Antibody Fv design against a YceI-like protein

The target is a lipid/polyisoprenoid-binding YceI-like domain-containing protein from Bacteroidota.

Target sequence: MNFTWIIALIGLTFGQLSDTKLYEVDKGSVYFRSDAPLELIEASSTELKGLINAEERTFAFSVPMSSFEGFNSPLQRVHFNENYMESKQYPNATFSGKIIENIDFTKDGLYTVRAKGQLNVHGIKRERIIRSELQVEEGQIEVRADFTVLLAEHDISIPKIVHQKIAEEIAVEIRAVFLPKTP

Starting Fv, numbered sequentially along each chain: VH: QVQLVQSGAEVKKPGSSVKVSCKASGGSFRNLPFSWVRQAPGQGLEWMGGIIVPSGTTNYAQKFQGRVTITADESTSTAYMELSSLRSEDTAVYYCARLRLSFPFGSSRKIFTLYIWGQGTTVTVSS VL: QSALTQPASVSASPGQSITISCTGTSSDVWLWNYVSWYQQHPGKAPKLLIFDANKRPSGVSHRFSGSKSGNTASLTISGLQAEDEADYYCASYNSNDHTVFGTGTKVTVL

Structure prediction before any mutation:
Amino acid sequence: MNFTWIIALIGLTFGQLSDTKLYEVDKGSVYFRSDAPLELIEASSTELKGLINAEERTFAFSVPMSSFEGFNSPLQRVHFNENYMESKQYPNATFSGKIIENIDFTKDGLYTVRAKGQLNVHGIKRERIIRSELQVEEGQIEVRADFTVLLAEHDISIPKIVHQKIAEEIAVEIRAVFLPKTP
Amino acid sequence: QVQLVQSGAEVKKPGSSVKVSCKASGGSFRNLPFSWVRQAPGQGLEWMGGIIVPSGTTNYAQKFQGRVTITADESTSTAYMELSSLRSEDTAVYYCARLRLSFPFGSSRKIFTLYIWGQGTTVTVSS
Amino acid sequence: QSALTQPASVSASPGQSITISCTGTSSDVWLWNYVSWYQQHPGKAPKLLIFDANKRPSGVSHRFSGSKSGNTASLTISGLQAEDEADYYCASYNSNDHTVFGTGTKVTVL
Repeated sequence: MNFTWIIALIGLTFGQLSDTKLYEVDKGSVYFRSDAPLELIEASSTELKGLINAEERTFAFSVPMSSFEGFNSPLQRVHFNENYMESKQYPNATFSGKIIENIDFTKDGLYTVRAKGQLNVHGIKRERIIRSELQVEEGQIEVRADFTVLLAEHDISIPKIVHQKIAEEIAVEIRAVFLPKTP
Repeated sequence: QVQLVQSGAEVKKPGSSVKVSCKASGGSFRNLPFSWVRQAPGQGLEWMGGIIVPSGTTNYAQKFQGRVTITADESTSTAYMELSSLRSEDTAVYYCARLRLSFPFGSSRKIFTLYIWGQGTTVTVSS
Repeated sequence: QSALTQPASVSASPGQSITISCTGTSSDVWLWNYVSWYQQHPGKAPKLLIFDANKRPSGVSHRFSGSKSGNTASLTISGLQAEDEADYYCASYNSNDHTVFGTGTKVTVL
């Protein structure tokens, strides 16, 4: 048998010895809302990807900007991607860093943590500390995080002719379920 | 697997009180929310109230307000329900349940679902 | 405390599909996408079948499915089997953070 059989055998033995140290998003969503005086804009993506390394207390999230759907019209989605996010040049928004609190992911319960990391939107990184809620249940981690993004901090300009239709501060909500990642 | 083990059956006289315990076992239990539900013979499920741990915040169904007290001991992973001024119509099976949370978009509120149920405690109120 | 409305009973032959409806008012249900369903066999505690309208906990058969439309949640049991004979309850979460149960449906397998 080839290298594939060796990997399978090593994975079985190694998985038993190493415990669950990596968690991967199984189902994840990002929702955002621009609540401006003249227009409410909402969009969401179900293509959120993410990893948690429980041993190192590190995390990484990524969402393709082109995966956001909703908006008030198809043209608004085009403008979002072409004019504001420049999604061709900056295809993903990301957030990665460390969980400040020491959490034992083998113990079921509800936890409040602070995720400290680099938020990359529109190619501009800003350090954020985002309060997050975790529900650990029988080997799964469900994550909730609600925060805001200032467009100016990420070099996203709002033209004066639409400044009453696009909010300067965007509400963002993340919901994700992480499952143990098999080696 | 988490299990909930409730205290044994009780026979009570009208006007007395009953206190039912619900111990979580078979896992790690920190910050566990609980609800209590009862079922009279041949009847449907009736929500009595719940407690959010660690805050200790309780919420009771209006029907039981003033007669029910729900408490929890986080250190022993045990929830309690005490029902006072018992009447014959309080004869029922009393269930505890460990809650699961859902996090709706667009709200800071949480939704609780009755995920894991205890075996039930029969309380009989008779003269 | 009000209750969500369910049919009192539903019966069908093995292998058929059934659907149990669950309806209520805006005062009984904050969000319909978070309705749950419970199965209860005689003499036993209820068991969670569906949460968040359409999600199954681990170990629940794919024959059980949930949905919602407008102010109605539905539980569908496909490929009905003898062990599906039980009472079924929907539940919602209202604006006062109370759980509101349905009236219950007895399923009989003919």

All structures here are modeled, so every effect on binding is a prediction, not a measurement.

Round 1 applies heavy-chain F103V/F105N/S108Y to the starting design, the first template, and is strongly disfavored by the calculation. In the template's CDR-H3, Phe103 lies against the target's Glu142, Arg144 and Arg175, and Phe105 against its Ser29, Tyr31, Glu173 and Arg175. The variant has no reliable pose, plausibly because it loses both rings, and is dropped.

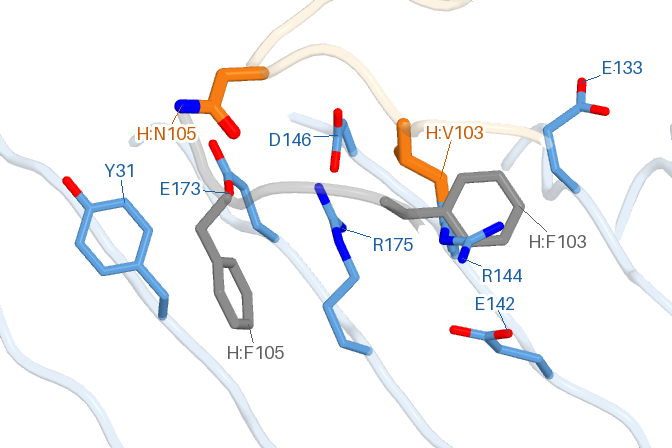
Heavy-chain F103V/F105N near target Tyr31, Glu142, Arg144 and Arg175, with old side chains gray, new ones orange and target residues blue. Only one of the repeated predictions is pictured each time, with dashes for its possible hydrogen bonds; a bond that most other predictions lack is treated as absent in the text.

In round 2, heavy-chain L32F ranks higher. Leu32, in CDR-H1, has no consistent contact, whereas Phe32 rests on the target's Asp108, Gly109 and Leu110. The larger, flat side chain probably reaches surface exposed around the glycine. This variant becomes the template.

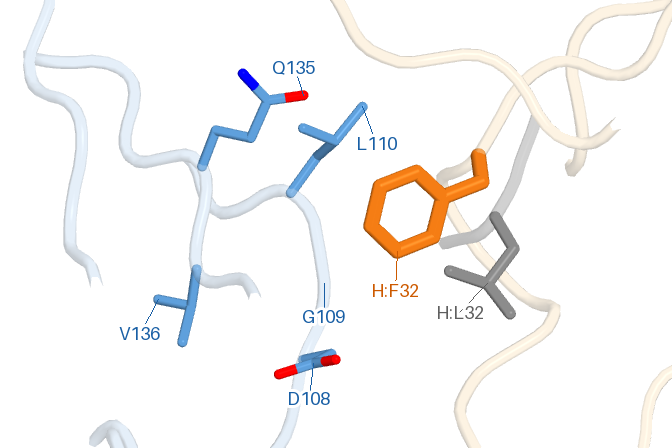
Heavy-chain L32F beside target Asp108, Gly109 and Leu110.

Round 3, heavy-chain L101T/K110R/Y115E, is expected to be a much weaker binder. The template's Leu101 covers target Leu110, its Lys110 pairs with target Glu133, and its Tyr115 meets target Glu137 and Glu138. Glutamate facing those last two acids may be repelled, but the variant cannot be placed reliably enough to tell.

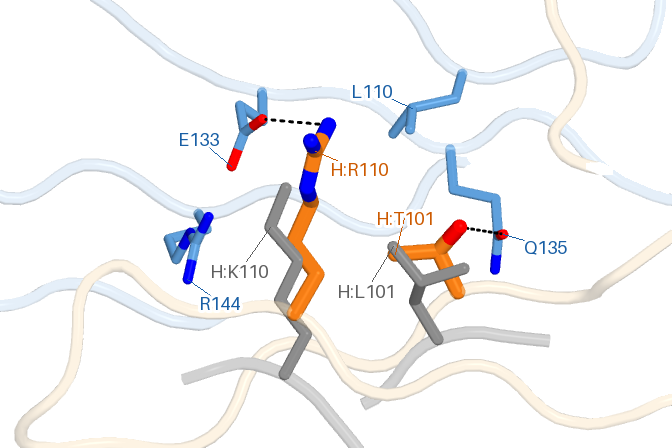
Heavy-chain L101T/K110R with target Leu110, Glu133, Gln135 and Arg144.

Heavy-chain F32I/G106F/S108D, in round 4, ranks far lower. It removes the newly added ring and puts bulk at Gly106, whose backbone hydrogen-bonds to target Glu173. Glycine may allow a loop shape that phenylalanine resists, although no dependable complex emerges to separate the swaps.

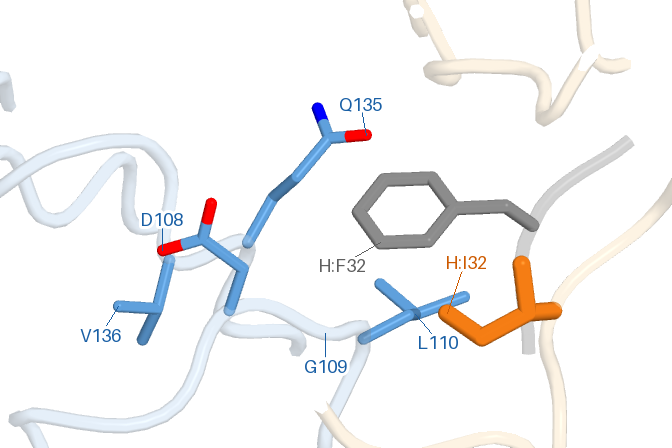
Heavy-chain F32I near target Asp108, Gly109 and Leu110.

Round 5 combines heavy-chain L101R/G106R with light-chain N33E and is computed to be highly unfavorable. Arg101 gains a salt bridge to target Glu133, and Arg106 reaches target Tyr31 and Glu42, but they also approach the target's positive Arg144 and Arg33, respectively. Light-chain position 33 stays clear of the target. Heavy-chain Phe103 loses its packing on target Arg175, and Phe105 on target Ser29, suggesting that the new charge pairs come at the cost of a well-seated loop.

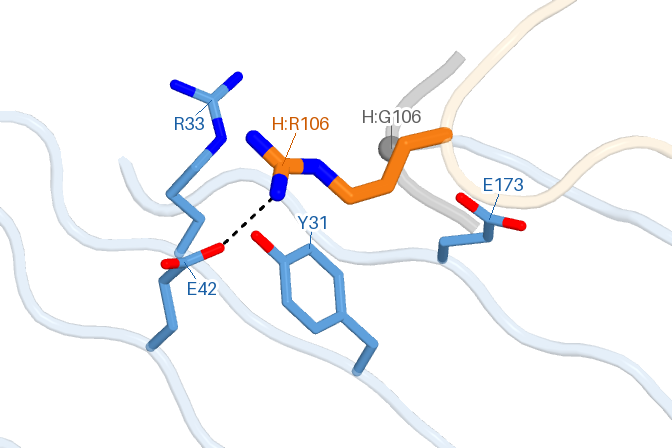
Heavy-chain G106R among target Tyr31, Arg33, Glu42 and Glu173.

The calculation favors round 6, heavy-chain P33V/P54M/Y115W. Trp115 lies against target Glu137 and hydrogen-bonds to it, replacing the tyrosine's bond to Glu138. Val33 only grazes target Leu110, as the proline did, and Met54 makes no lasting contact. CDR-H1 also settles differently, with Ser28 forming a backbone bond to target Asp108 and leaning on target Tyr111. No single swap can take the credit, and all three enter the template.

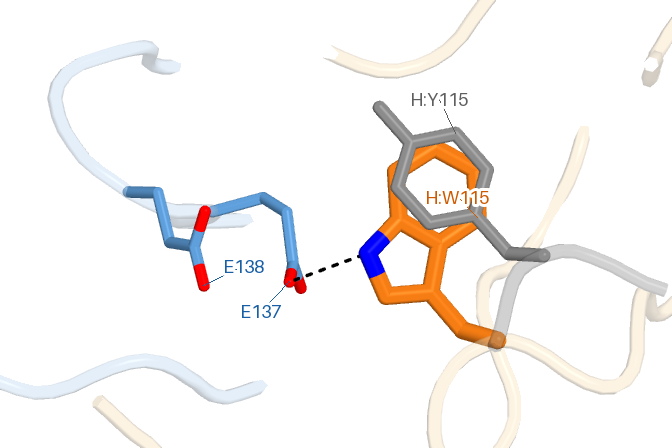
Heavy-chain Y115W next to target Glu137 and Glu138.

Round 7 tests heavy-chain N31R/P104T/S108F, which is inferior by the score. Arg31 keeps the asparagine's contacts with target Gly109, Leu110 and Tyr111, while Phe108 merely brushes target Arg144 and Asp146. Thr104 lacks the proline's backbone bond to target Arg175, and heavy-chain Ser28 leaves target Tyr111. These losses may outweigh small gains elsewhere.

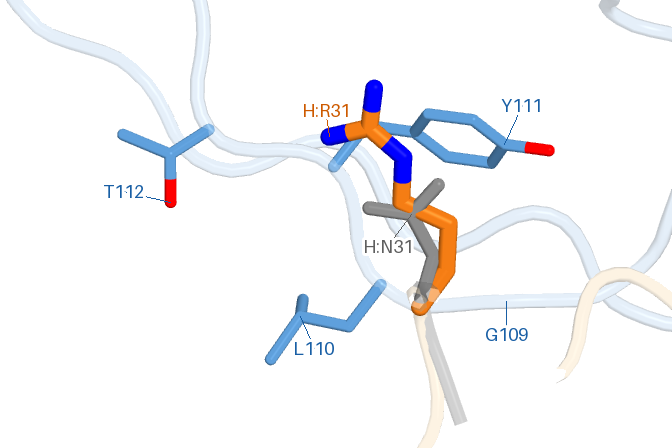
Heavy-chain N31R with target Gly109, Leu110 and Tyr111.

Light-chain V29T, in round 8, is computed to be about neutral. Neither side chain at this CDR-L1 position engages the target, so the template is unchanged.

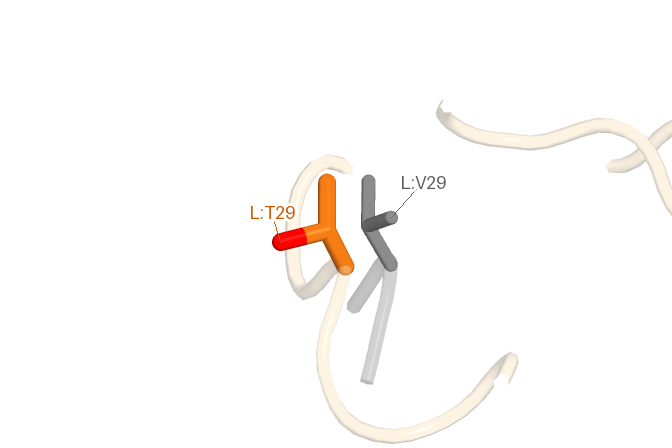
Light-chain V29T, with no target residue close enough to draw.

In round 9, heavy-chain F32N/R100L/F103N is far inferior by the score. It removes the ring on target Gly109, Arg100's salt bridge to target Glu142, and the ring spanning target Leu110, Gln135 and Glu142 through Arg144. Small polar asparagines are unlikely to replace that packing, and the model finds no convincing pose.

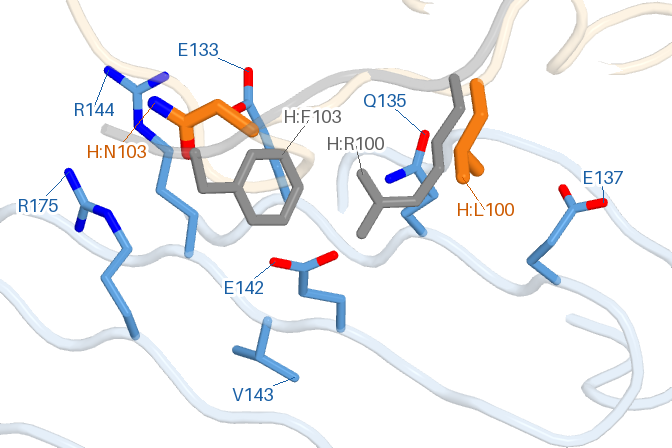
Heavy-chain F103N/R100L, overlaid on the template's pose, near target Gln135, Glu142 and Arg144.

Round 10, heavy-chain N31Q alone, is expected to be a weaker binder. Glutamine keeps the backbone bond to target Leu110 but no longer packs against it, and heavy-chain Ser28 again loses target Tyr111. Since Arg31 accompanies the same Ser28 loss, the shorter asparagine seems to fit better here.

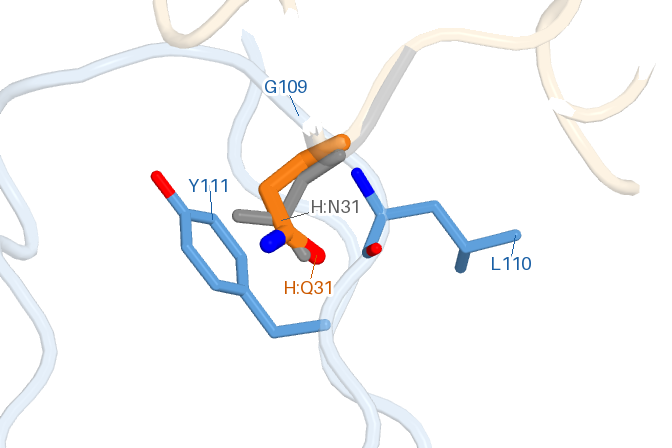
Heavy-chain N31Q against target Gly109, Leu110 and Tyr111.

With heavy-chain R100K/S107R/S108G, round 11 ranks about level with the template, which stays. Lys100 preserves the salt bridge to target Glu142, suggesting that either positive side chain serves. The two serines have only glancing contacts, chiefly with target Arg144, and their replacements have no persistent ones.

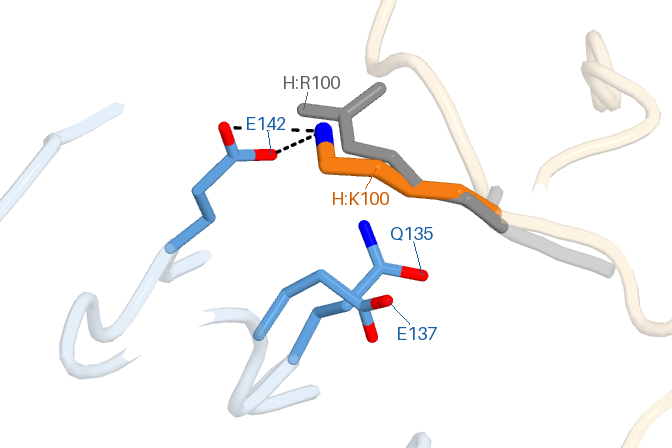
Heavy-chain R100K with target Gln135, Glu137 and Glu142.

The calculation disfavors heavy-chain V53P in round 12. This CDR-H2 position is off the interface before and after, and the contacts do not explain the drop. Proline may constrain the loop's backbone.

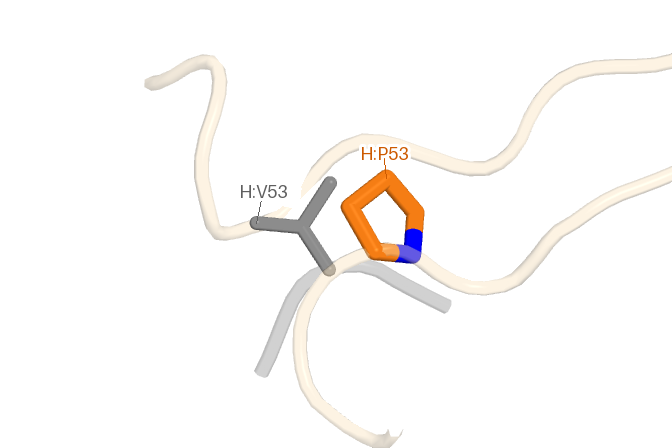
Heavy-chain V53P, with no target residue within drawing range.

Round 13, heavy-chain R100N/F103D/F105S, ranks far below the template and yields no trustworthy pose. The salt bridge to target Glu142 can no longer form, both CDR-H3 rings are gone, and aspartate brings a negative charge toward that same glutamate. Any of these could contribute.

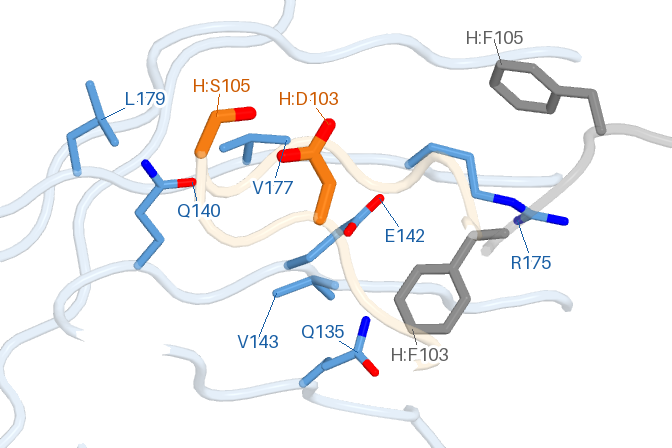
Heavy-chain F103D/F105S, superimposed on the template's pose, near target Gln135, Glu142 and Arg175.

Round 14 joins heavy-chain L101K/W115K to light-chain N33D and is expected to be a much stronger binder. Lys101 retains the leucine's packing on target Leu110 and backbone bond to target Gln135, and adds a salt bridge to target Glu133, despite nearby Arg144. Lys115 pairs with both target Glu137 and Glu138, where tryptophan reached only Glu137. Light-chain Asp33 makes no steady contact.

Matching charges probably drive the gain, though no swap is isolated. Arg101 forms the same bridge in round 5, so that bridge alone does not guarantee improvement. All three swaps are carried into the template.

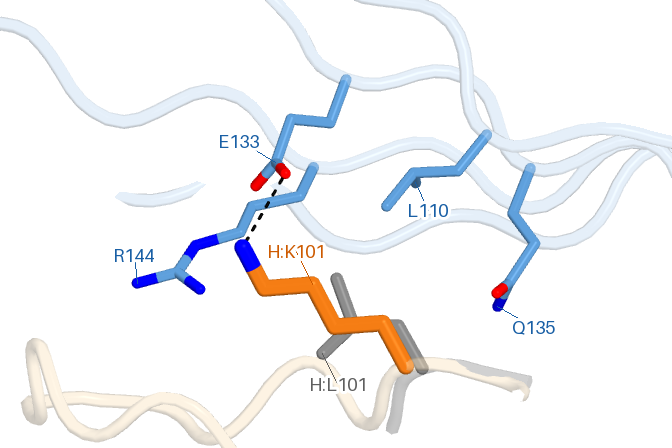
Heavy-chain L101K among target Leu110, Glu133, Gln135 and Arg144.

Heavy-chain N31D/S102K/F105Y, in round 15, is heavily disfavored by the calculation. It charges the asparagine lying on target Gly109 and Tyr111, puts lysine where serine skims target Arg144, and adds a hydroxyl to the ring on target Tyr31. Repulsion from Arg144 is possible, but without a settled pose the cause remains open.

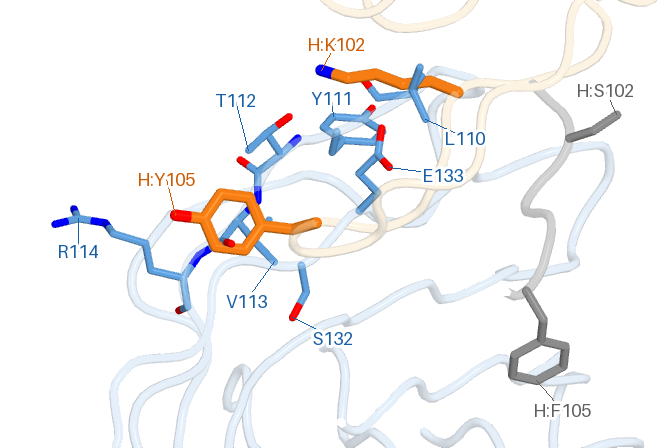
Heavy-chain F105Y/S102K, laid onto the template's pose, near target Leu110, Tyr111 and Glu133.

In round 16, heavy-chain R100L/F103L/F105H is computed to be very unfavorable. Leu100 cannot pair with target Glu142, Leu103 offers less surface than phenylalanine, and His105 is smaller and more polar. No reliable complex forms in the model, so staying hydrophobic or aromatic is apparently not enough in this combination.

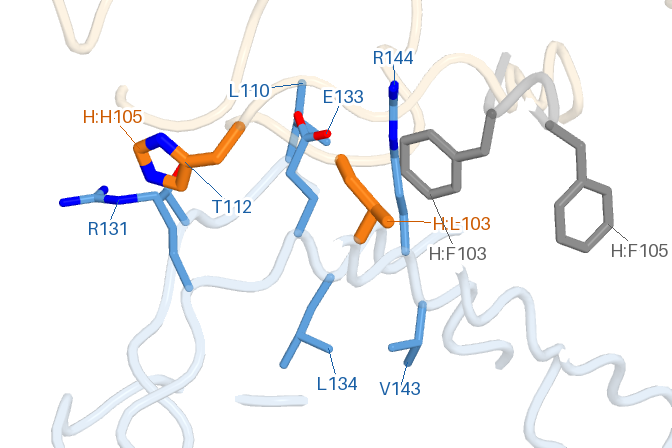
Heavy-chain F103L/F105H, overlaid on the template's pose, with target Leu110, Glu133, Val143 and Arg144.

Round 17, heavy-chain P104D/G106Y/S108W, ranks much lower. Pro104 and Gly106 make backbone bonds to target Arg175 and Glu173, and Ser108 just reaches target Arg144. The variant's placement is uncertain, but replacing proline and glycine while adding bulky rings could distort the loop.

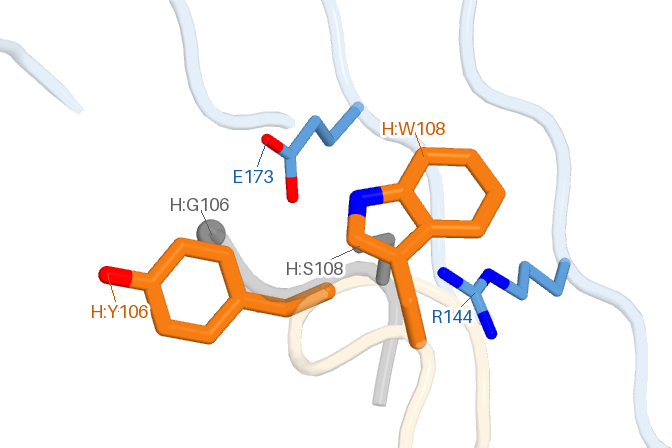
Heavy-chain S108W/G106Y, superimposed on the template's pose, beside target Arg144 and Glu173.

The best design is the round 14 variant, predicted to bind far more strongly than the start through a confidently modeled interface. Relative to the start, it carries heavy-chain L32F/P33V/P54M/L101K/Y115K and light-chain N33D.

Final sequence: VH: QVQLVQSGAEVKKPGSSVKVSCKASGGSFRNFVFSWVRQAPGQGLEWMGGIIVMSGTTNYAQKFQGRVTITADESTSTAYMELSSLRSEDTAVYYCARLRKSFPFGSSRKIFTLKIWGQGTTVTVSS VL: QSALTQPASVSASPGQSITISCTGTSSDVWLWDYVSWYQQHPGKAPKLLIFDANKRPSGVSHRFSGSKSGNTASLTISGLQAEDEADYYCASYNSNDHTVFGTGTKVTVL

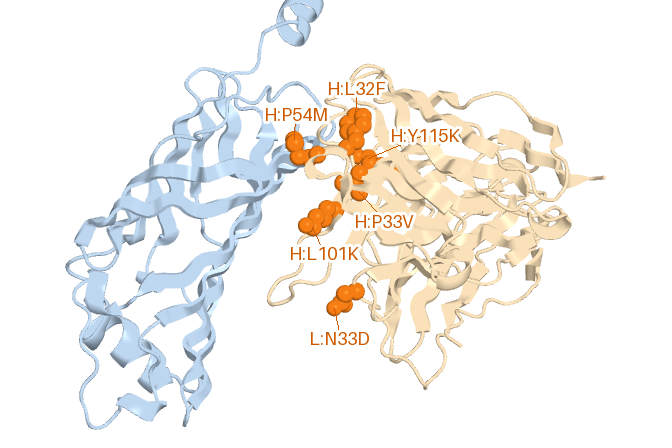
The final complex, with the target pale blue, the binder pale orange and side chains that differ from the start as orange spheres.

For this target, the predictions favor a CDR-H3 that combines positive charge with aromatic packing. Heavy-chain Arg98, Arg100 (or lysine), Lys101 and Lys115 meet the target's acidic Glu133, Glu137, Glu138 and Glu142. Heavy-chain Phe103 and Phe105 cover the neighboring strands, while Pro104 and Gly106 supply backbone bonds to target Arg175 and Glu173. In CDR-H1, the preference is for a compact Asn31 and an aromatic Phe32 against the target loop around Gly109. The light chain's only modeled contact is from Ser58 to target Glu138.

The predictions argue against lengthening heavy-chain Asn31 or putting proline at heavy-chain position 53. They also discourage removing the positive charge at heavy-chain 100, replacing either CDR-H3 phenylalanine at 103 or 105, or enlarging Gly106, though that evidence comes entirely from combined swaps.